# Fitting a minibinder to a tapeworm UspA domain

A tryptophan on one helix of the target, a UspA domain-containing protein from Eucestoda, sits amid leucines, an isoleucine and a proline-rich loop. Facing this surface is a helical minibinder of 63 residues.

Target sequence: MNLRSGIATSGKRQILLAVDGSENAKFAFRWYLEWSRRPDDGVLFFHVFEPPSLPAITLTNPSSIPIEEWSKILKARVDSVNRLQDDYIAEGRAVGLNCEFLSQPSEKIGDAIVEQAEKVGAHLIIMGTRGLGPIRRTLLGSVSDYVIHEASVPVTVVPKV

Starting binder sequence: MSLLEYMLKKAKEKGFPKQIQRVIAEQAYKIMKNDEEAKEKFKDMSEEELKETFEKFLEKLEQ

Computed backbone of the complex, before any changes:
């Protein structure tokens, strides 16, 4: 029996593609589309952002000035995440990609990436990295370095050159 | 339900975006329970008083 339905809901390979607002992340996604993509891939665009710290005085004295500043920063982060989601999802759908977007607040970005990849059963993590630093040609960003060492699945790190 | 689950529920009821519901609830919970400078102020509050404090914070944030 080789009948199929609902092919837009899952692929044979599950990819976690870590993204942020950088050109490095966008380059990694477009590299995936050109060189790595297989038919029926499922892609989870995964974004981790570090939330602004809530000053404790906002709970002990709710009329304090810091709540307004924190709220402004938080709203800007929400708007940024929404634009990021819209951009990646629109580009993925334009090329017929089976894709979804998830964002998560965390102070430990690498941990969140590894944990989410395990949670969704990803077969591959794809992420960008910074170019070479002033002292090393092969220096990875701290997040990609952590993910390479801690992930239980293959990791593709795509430098922007 | 736990205090953190209550906070998540109330942030959801106020209509905050999903990822922001977690930021609001988890950071408030950490301040009330784990922040070295602030938790002393909250340590003697009843759970109901903590819930009331969080709801006042949410009302201010909603504005």
């Amino acid at each position: 029996m080789n009948l199929r339905s609902g092919i837009a809901t899952s692929g044979k390979r599950q990819i976690l593609l870590a993204v942020d607002g950088s050109e490095n992340a966008k380059f990694a996604f477009r590299w995936y589309l050109e060189w790595s993509r297989r038919p029926d891939d499922g892609v989870l665009f995964f974004h981790v952002f570090e939330p602004p710290s809530l000053p404790a005085i906002t709970l002990t004295n709710p009329s304090s000035i810091p709540i307004e500043e924190w709220s402004k920063i938080l709203k800007a982060r929400v708007d940024s995440v929404n634009r990021l989601q819209d951009d990646y999802i629109a580009e993925g759908r334009a090329v017929g990609l089976n894709c979804e977007f998830l964002s998560q607040p965390s102070e430990k970005i690498g941990d969140a990436i590894v944990e989410q990849a395990e949670k969704v059963g990803a077969h591959l993590i794809i992420m960008g990295t910074r170019g070479l630093g002033p002292i090393r040609r092969t220096l990875l960003g701290s997040v990609s370095d952590y993910v390479i060492h801690e992930a239980s699945v293959p990791v593709t790190v795509v430098p922007k050159v | 339900m736990s205090l953190l689950e209550y906070m998540l529920k109330k942030a959801k009821e106020k209509g905050f975006p999903k990822q922001i519901q977690r930021v609001i609830a988890e950071q408030a919970y950490k301040i009330m329970k784990n922040d070295e400078e602030a938790k002393e102020k909250f340590k003697d509050m009843s759970e109901e008083e903590l819930k009331e404090t969080f709801e006042k914070f949410l009302e201010k944030l909603e504005q």

All structures and binding outcomes here are computed predictions, and none has been measured experimentally. Each mutant is made from the running best, initially the starting binder, and compared with it. Substitutions always refer to the binder.

## The L59 flank, the strand face and the scaffold

The first mutant, F42S, removes a helix 3 ring that rests on target L59 and T60. Predicted affinity is essentially unchanged, and the starting binder remains the running best. The serine makes no lasting contact, while binder Q19 moves from target F49 to V81 and N82. The ring appears dispensable in this background, perhaps because the pose can adjust.

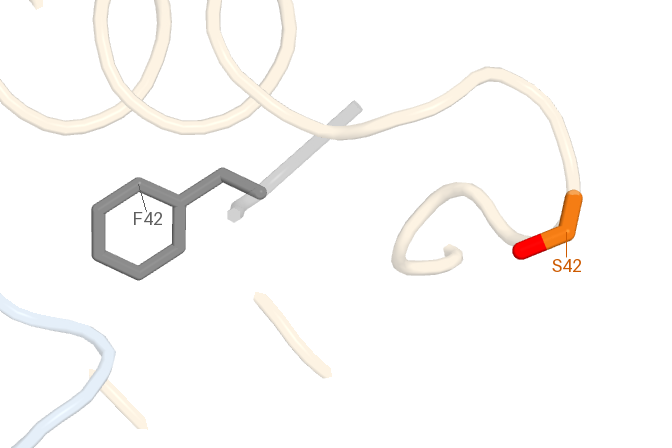
F42S, with the old binder laid onto the new pose and no target residue near enough to draw; in the close-ups, old side chains are gray, new ones orange and target residues blue. In every panel, a dashed line is a polar contact in that particular model; the discussion ignores those that don't recur across predictions.

Q19S + V23L alters a loop glutamine lying against target F49 and a helix 2 valine touching target P51, W70, L74 and P105. The calculation finds little difference, and the pair is not kept. The serine retains F49 and hydrogen-bonds to target S103. The leucine reaches target P52 and L54 but leaves W70 and P105, so gains and losses may cancel.

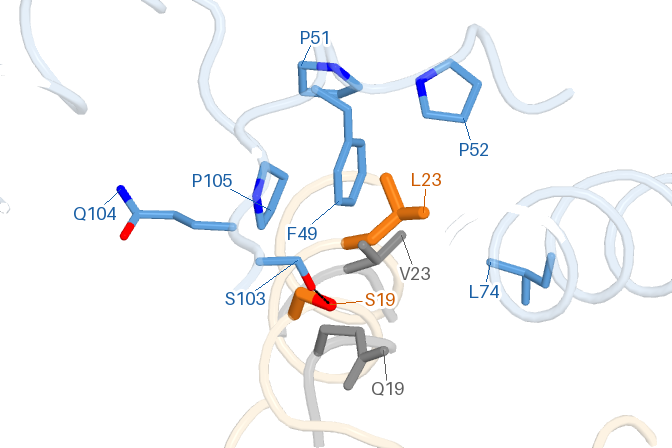
Q19S + V23L near target F49, P51, P52, L74, S103 and P105.

In I31V + D35S, the isoleucine being replaced packs against target L54, A56 and L59, and the aspartate only grazes A56. This mutant is computed to be favorable and becomes the running best. The valine keeps the same partners, the serine remains peripheral, and binder Q27 shifts from target P52 and S53 toward P51 and W70. A smaller side chain may let helix 2 settle better, or losing the charge may help; the two effects cannot be separated.

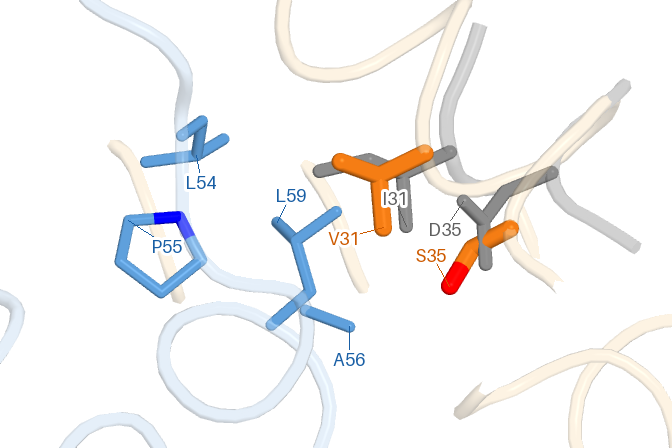
I31V + D35S beside target L54, P55, A56 and L59.

L8I changes a helix 1 residue that has no persistent contact with the target. Predicted affinity rises, and the substitution is carried forward. The isoleucine also stays out of the interface, but binder P17 now meets target V78, binder I24 meets target L74, and binder Q19 hydrogen-bonds to target N82. Any benefit is presumably indirect, perhaps through the packing of the binder's own helices.

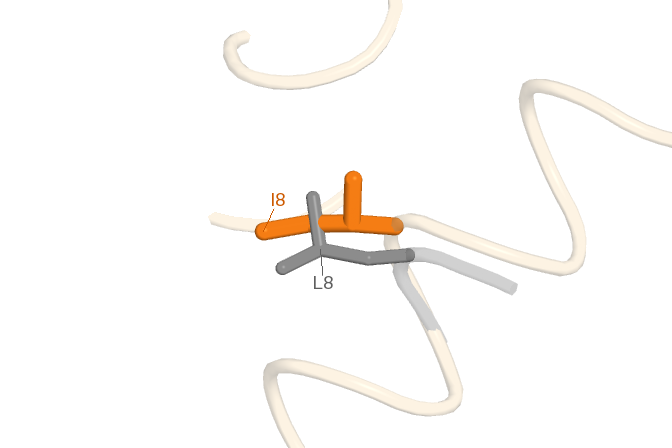
L8I, with no target residue close enough to be drawn.

## Around W70 and L59

Binder F57, on helix 4, lies among target L54, T58, L59, I67 and W70. The mutant F57N is expected to be a much weaker binder and is discarded. The model cannot place it on the target with confidence. A short polar amide probably cannot replace the broad nonpolar surface with which phenylalanine bridges these residues.

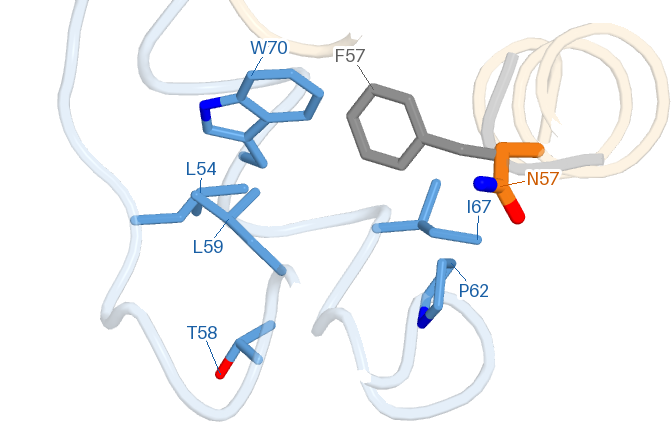
F57N among target L54, T58, L59, P62, I67 and W70.

I24S replaces a helix 2 side chain that leans on target W70 and L74. The calculation strongly disfavors it, and the isoleucine stays. No reliable pose emerges. Serine would likely leave a gap and put a hydroxyl against hydrocarbon, where it has little chance of recovering the hydrogen bonds it makes in water.

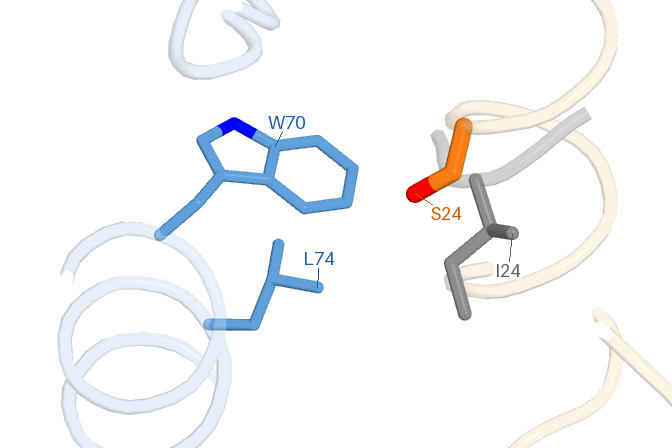
I24S, laid onto the earlier design's pose, beside target W70 and L74.

F42K returns to the ring on target L59 and T60. Predicted affinity falls, so the running best is unchanged. The lysine finds no steady partner, and neighboring binder K41 loses its packing and backbone hydrogen bond with target T60. Because serine is tolerated in the starting background, loss of the ring is an incomplete explanation. A second positive charge beside K41 may unsettle this edge.

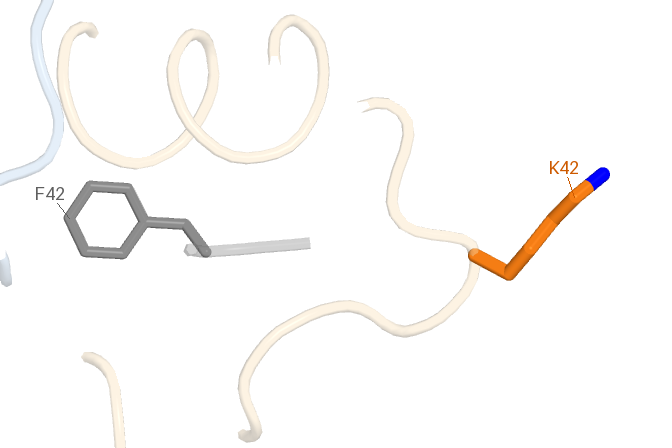
F42K, with the old binder laid onto the new pose and no target residue within drawing range.

Binder L61 nestles against target I67, W70 and S71, and L61F makes it aromatic. The substitution is computed to be highly unfavorable and is dropped. The ring touches the same residues, yet binder F57 loses target W70, and the distant binder P17 and Q19 lose target V78 and N82. The extra bulk may tilt the whole binder, showing that a nonpolar side chain must also have a suitable shape.

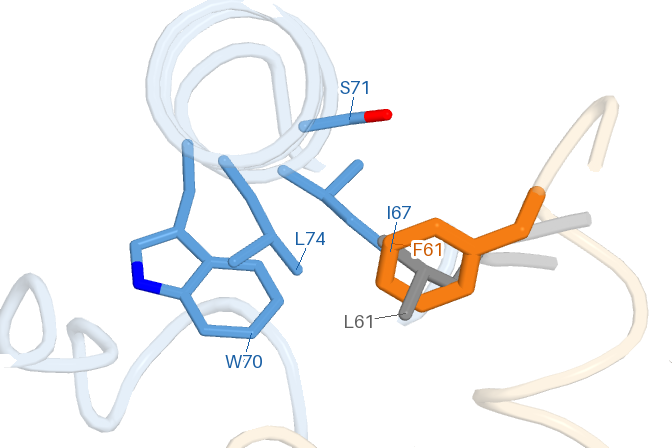
L61F against target I67, W70, S71 and L74.

V23W + V31W enlarges two helix 2 valines. The first now touches target F49, P51, W70 and P105, and the second target L54, A56 and L59. Predicted affinity falls sharply, and both valines are retained. The complex has no dependable pose. Crowding is plausible, since these positions have accepted modest aliphatic side chains, but either tryptophan or both could be responsible.

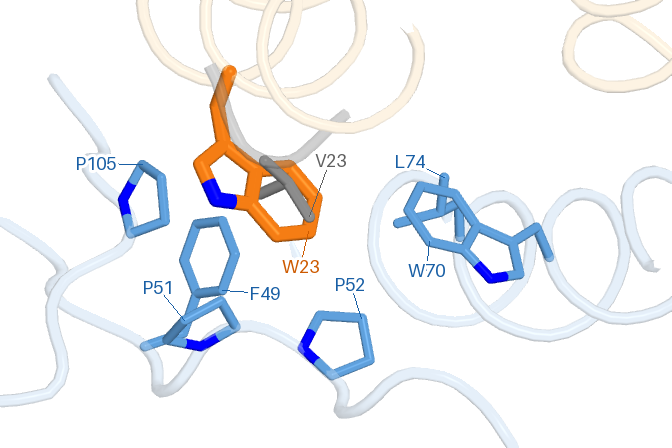
V23W, one substitution of the pair, among target F49, P51, P52, W70, L74 and P105.

F57Y adds only a hydroxyl to the ring that spans target L54, T58, L59, I67 and W70. This mutant is heavily disfavored by the calculation and is set aside. Its position on the target is uncertain. Taken with F57N, the result suggests that this pocket accommodates polar groups poorly, although tyrosine may also be too long.

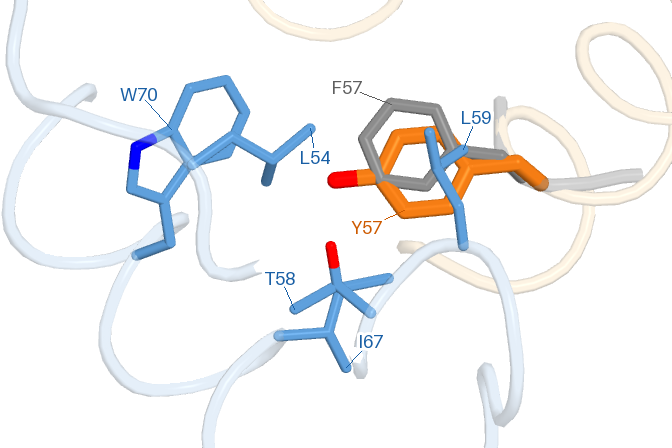
F57Y, laid onto the earlier design's pose, with target L54, T58, L59, I67 and W70.

## The rim of the interface

Binder Q19 hydrogen-bonds to target N82, and Q19E turns its amide into a carboxylate. The mutant is expected to be a weaker binder, so glutamine stays. The glutamate loses that bond and merely brushes target S103 and P105, while binder P17, I24 and F57 each give up some packing. Unlike glutamine or serine, a carboxylate cannot donate a hydrogen bond, and its charge may be poorly accommodated here.

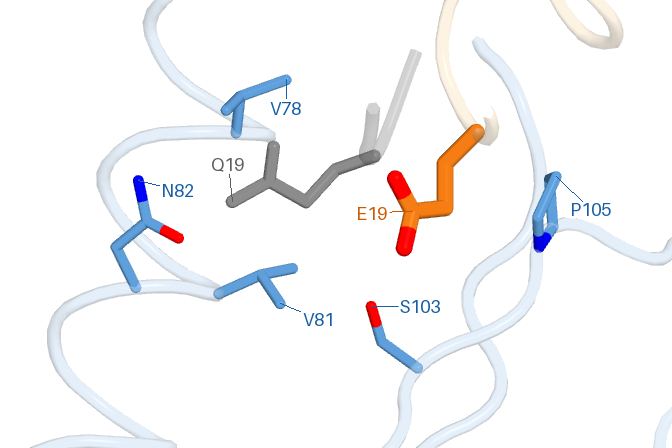
Q19E near target V78, V81, N82, S103 and P105.

T53E changes a helix 4 threonine that scarcely reaches target L59. The calculation favors this mutant, which becomes the running best. The glutamate has no stable target contact, but binder K41 gains a hydrogen bond to the backbone of target L59, and binder F42 leaves target T60. The contacts offer no direct explanation. Glutamate suits helices better than β-branched threonine does, so it may steady helix 4.

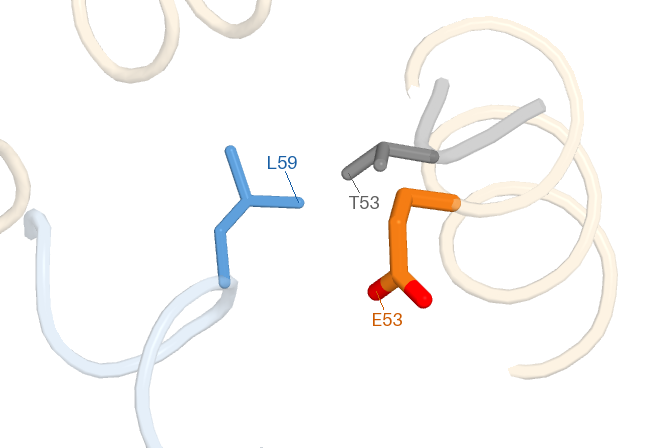
T53E near target L59.

Binder F42 now rests on target L59 alone, and F42Y gives it a hydroxyl. The change is computed to be unfavorable and is not adopted. The tyrosine keeps that packing and even hydrogen-bonds to the L59 backbone, while binder E37 loses target A56. A new hydrogen bond need not be a net gain, because both partners must first shed water. Still, the contacts do not clearly explain why serine is tolerated here and tyrosine is not.

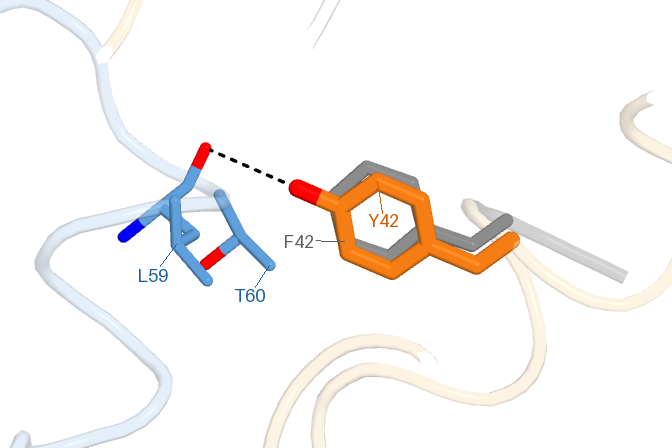
F42Y beside target L59 and T60.

K60V shortens a helix 4 lysine that lies along target P62 and I67. Predicted affinity falls, and the lysine is kept. Valine touches the same residues, with binder E37 again parting from target A56. So small a change in contacts says little about the cause, but valine's poorer helix propensity may contribute.

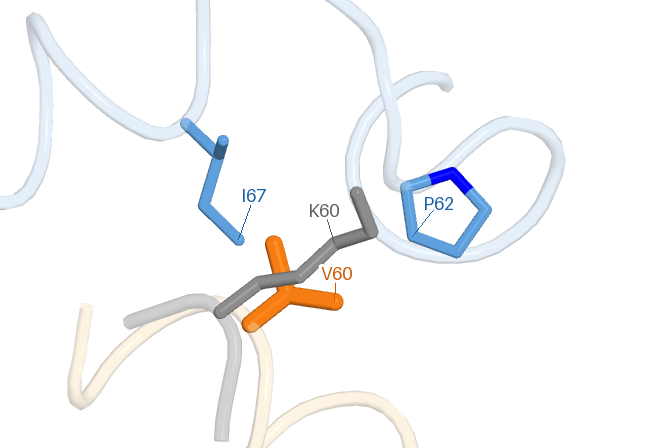
K60V next to target P62 and I67.

I20L moves the branch point of a loop side chain packed against target L74 and V78. The mutant is expected to be a weaker binder, leaving the running best as it is. Leucine keeps both partners, and once more only the contact between binder E37 and target A56 disappears. Isoleucine may fit the surface or shape the loop better in ways that the contacts do not reveal.

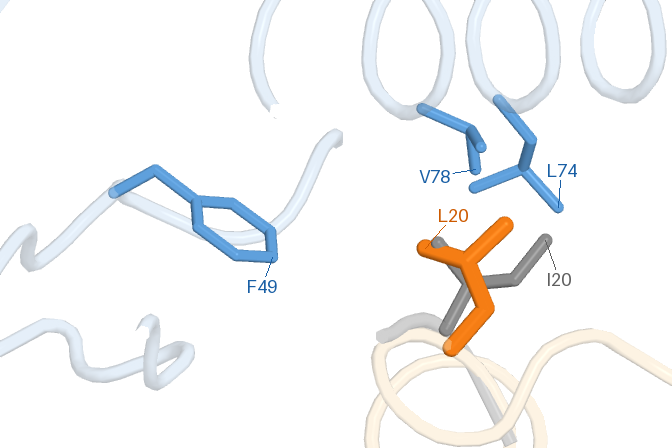
I20L with target F49, L74 and V78.

## Helix 2 and the loop before it

Binder A28 makes only glancing contact with target L54 and L59, and A28W puts a large ring in its place. Predicted affinity rises, making this the running best. The tryptophan packs against both leucines, and binder L61 gains target L74, although binder K41 and K60 lose target T60 and P62, respectively. The ring probably covers nonpolar surface that alanine leaves open. Unlike the valines at positions 23 and 31, the residue it replaces was hardly in contact.

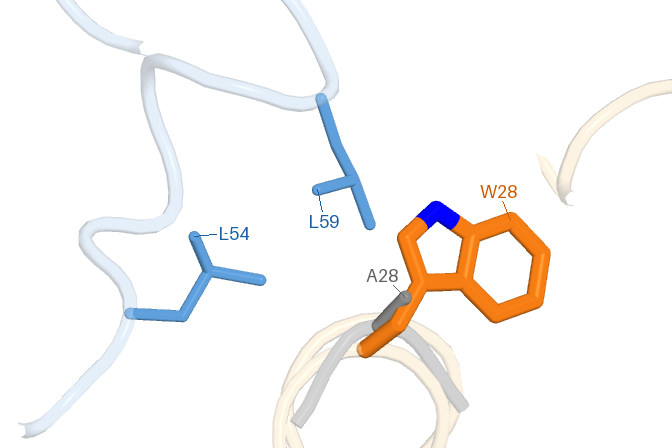
A28W beside target L54 and L59.

Q19Y + I20T replaces both the glutamine bonded to target N82 and the isoleucine on target L74 and V78. The pair is computed to be strongly unfavorable and is not carried forward. No trustworthy pose is found. Threonine preserves β-branching but reduces nonpolar surface, and tyrosine may be too bulky for its site, though neither is tested alone.

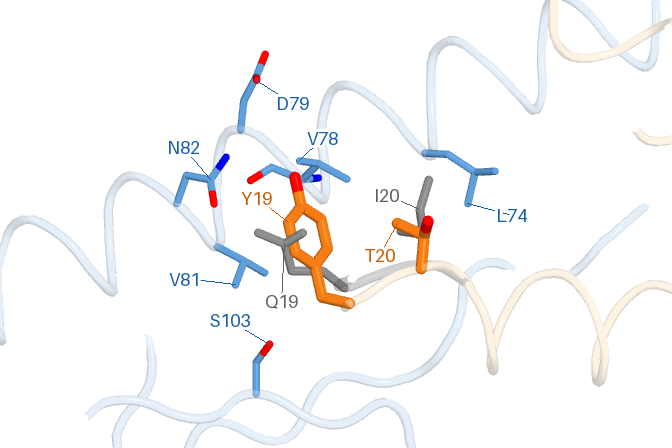
Q19Y + I20T, laid onto the earlier design's pose, near target L74, V78, D79, V81, N82 and S103.

Binder Q27 packs against target L54 and W70 and hydrogen-bonds to the L54 backbone. With Q27R, predicted affinity stays about level, and glutamine is retained. Arginine keeps the packing, switches its hydrogen bonding to the backbone of target P51 and P52, and forms a salt bridge with target E107. The added polar interactions may only repay the lost bond and the cost of desolvating and ordering a long, charged side chain.

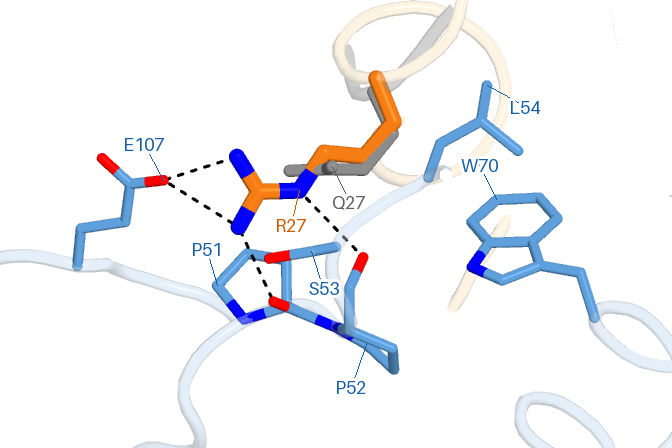
Q27R among target P51, P52, S53, L54, W70 and E107.

## The complete interface

The best design overall carries L8I + A28W + I31V + D35S + T53E. It has a confidently modelled interface and is expected to be a much stronger binder than the starting design.

Final binder sequence: MSLLEYMIKKAKEKGFPKQIQRVIAEQWYKVMKNSEEAKEKFKDMSEEELKEEFEKFLEKLEQ

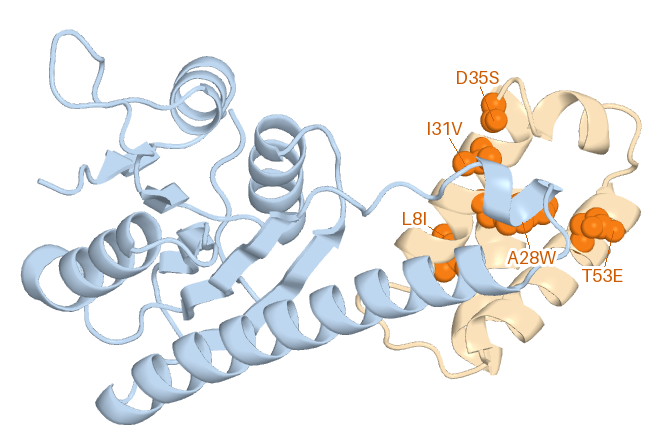
The final complex, with the target in pale blue, the binder in pale orange and the side chains that differ from the start as orange spheres.

The predictions favor closely fitted nonpolar side chains over target L54, L59, I67, W70 and L74. Binder F57, I24 and L61 appear to carry this core, which calls for an unsubstituted phenyl ring at 57 and aliphatic residues at 24 and 61. Modest aliphatic side chains suit positions 23 and 31, isoleucine is preferred to leucine at 20, and position 28 has room for tryptophan against target L54 and L59.

Around the core, the modelled interface uses binder Q19 to bond with target N82, binder Q27 and K41 to bond with the target backbone, and binder K30 to pair with target E107. Arginine serves about as well at 27. Away from direct contact, the calculation favors isoleucine at 8 and glutamate at 53.

The predictions argue against polar groups at 24 and 57, a ring at 61, tryptophans together at 23 and 31, and tyrosine at 19 combined with threonine at 20. They also disfavor glutamate at 19, lysine or tyrosine at 42, and valine at 60. Added bulk is favored where nonpolar target surface lies uncovered, whereas extra hydrogen bonds alone do not reliably raise predicted affinity.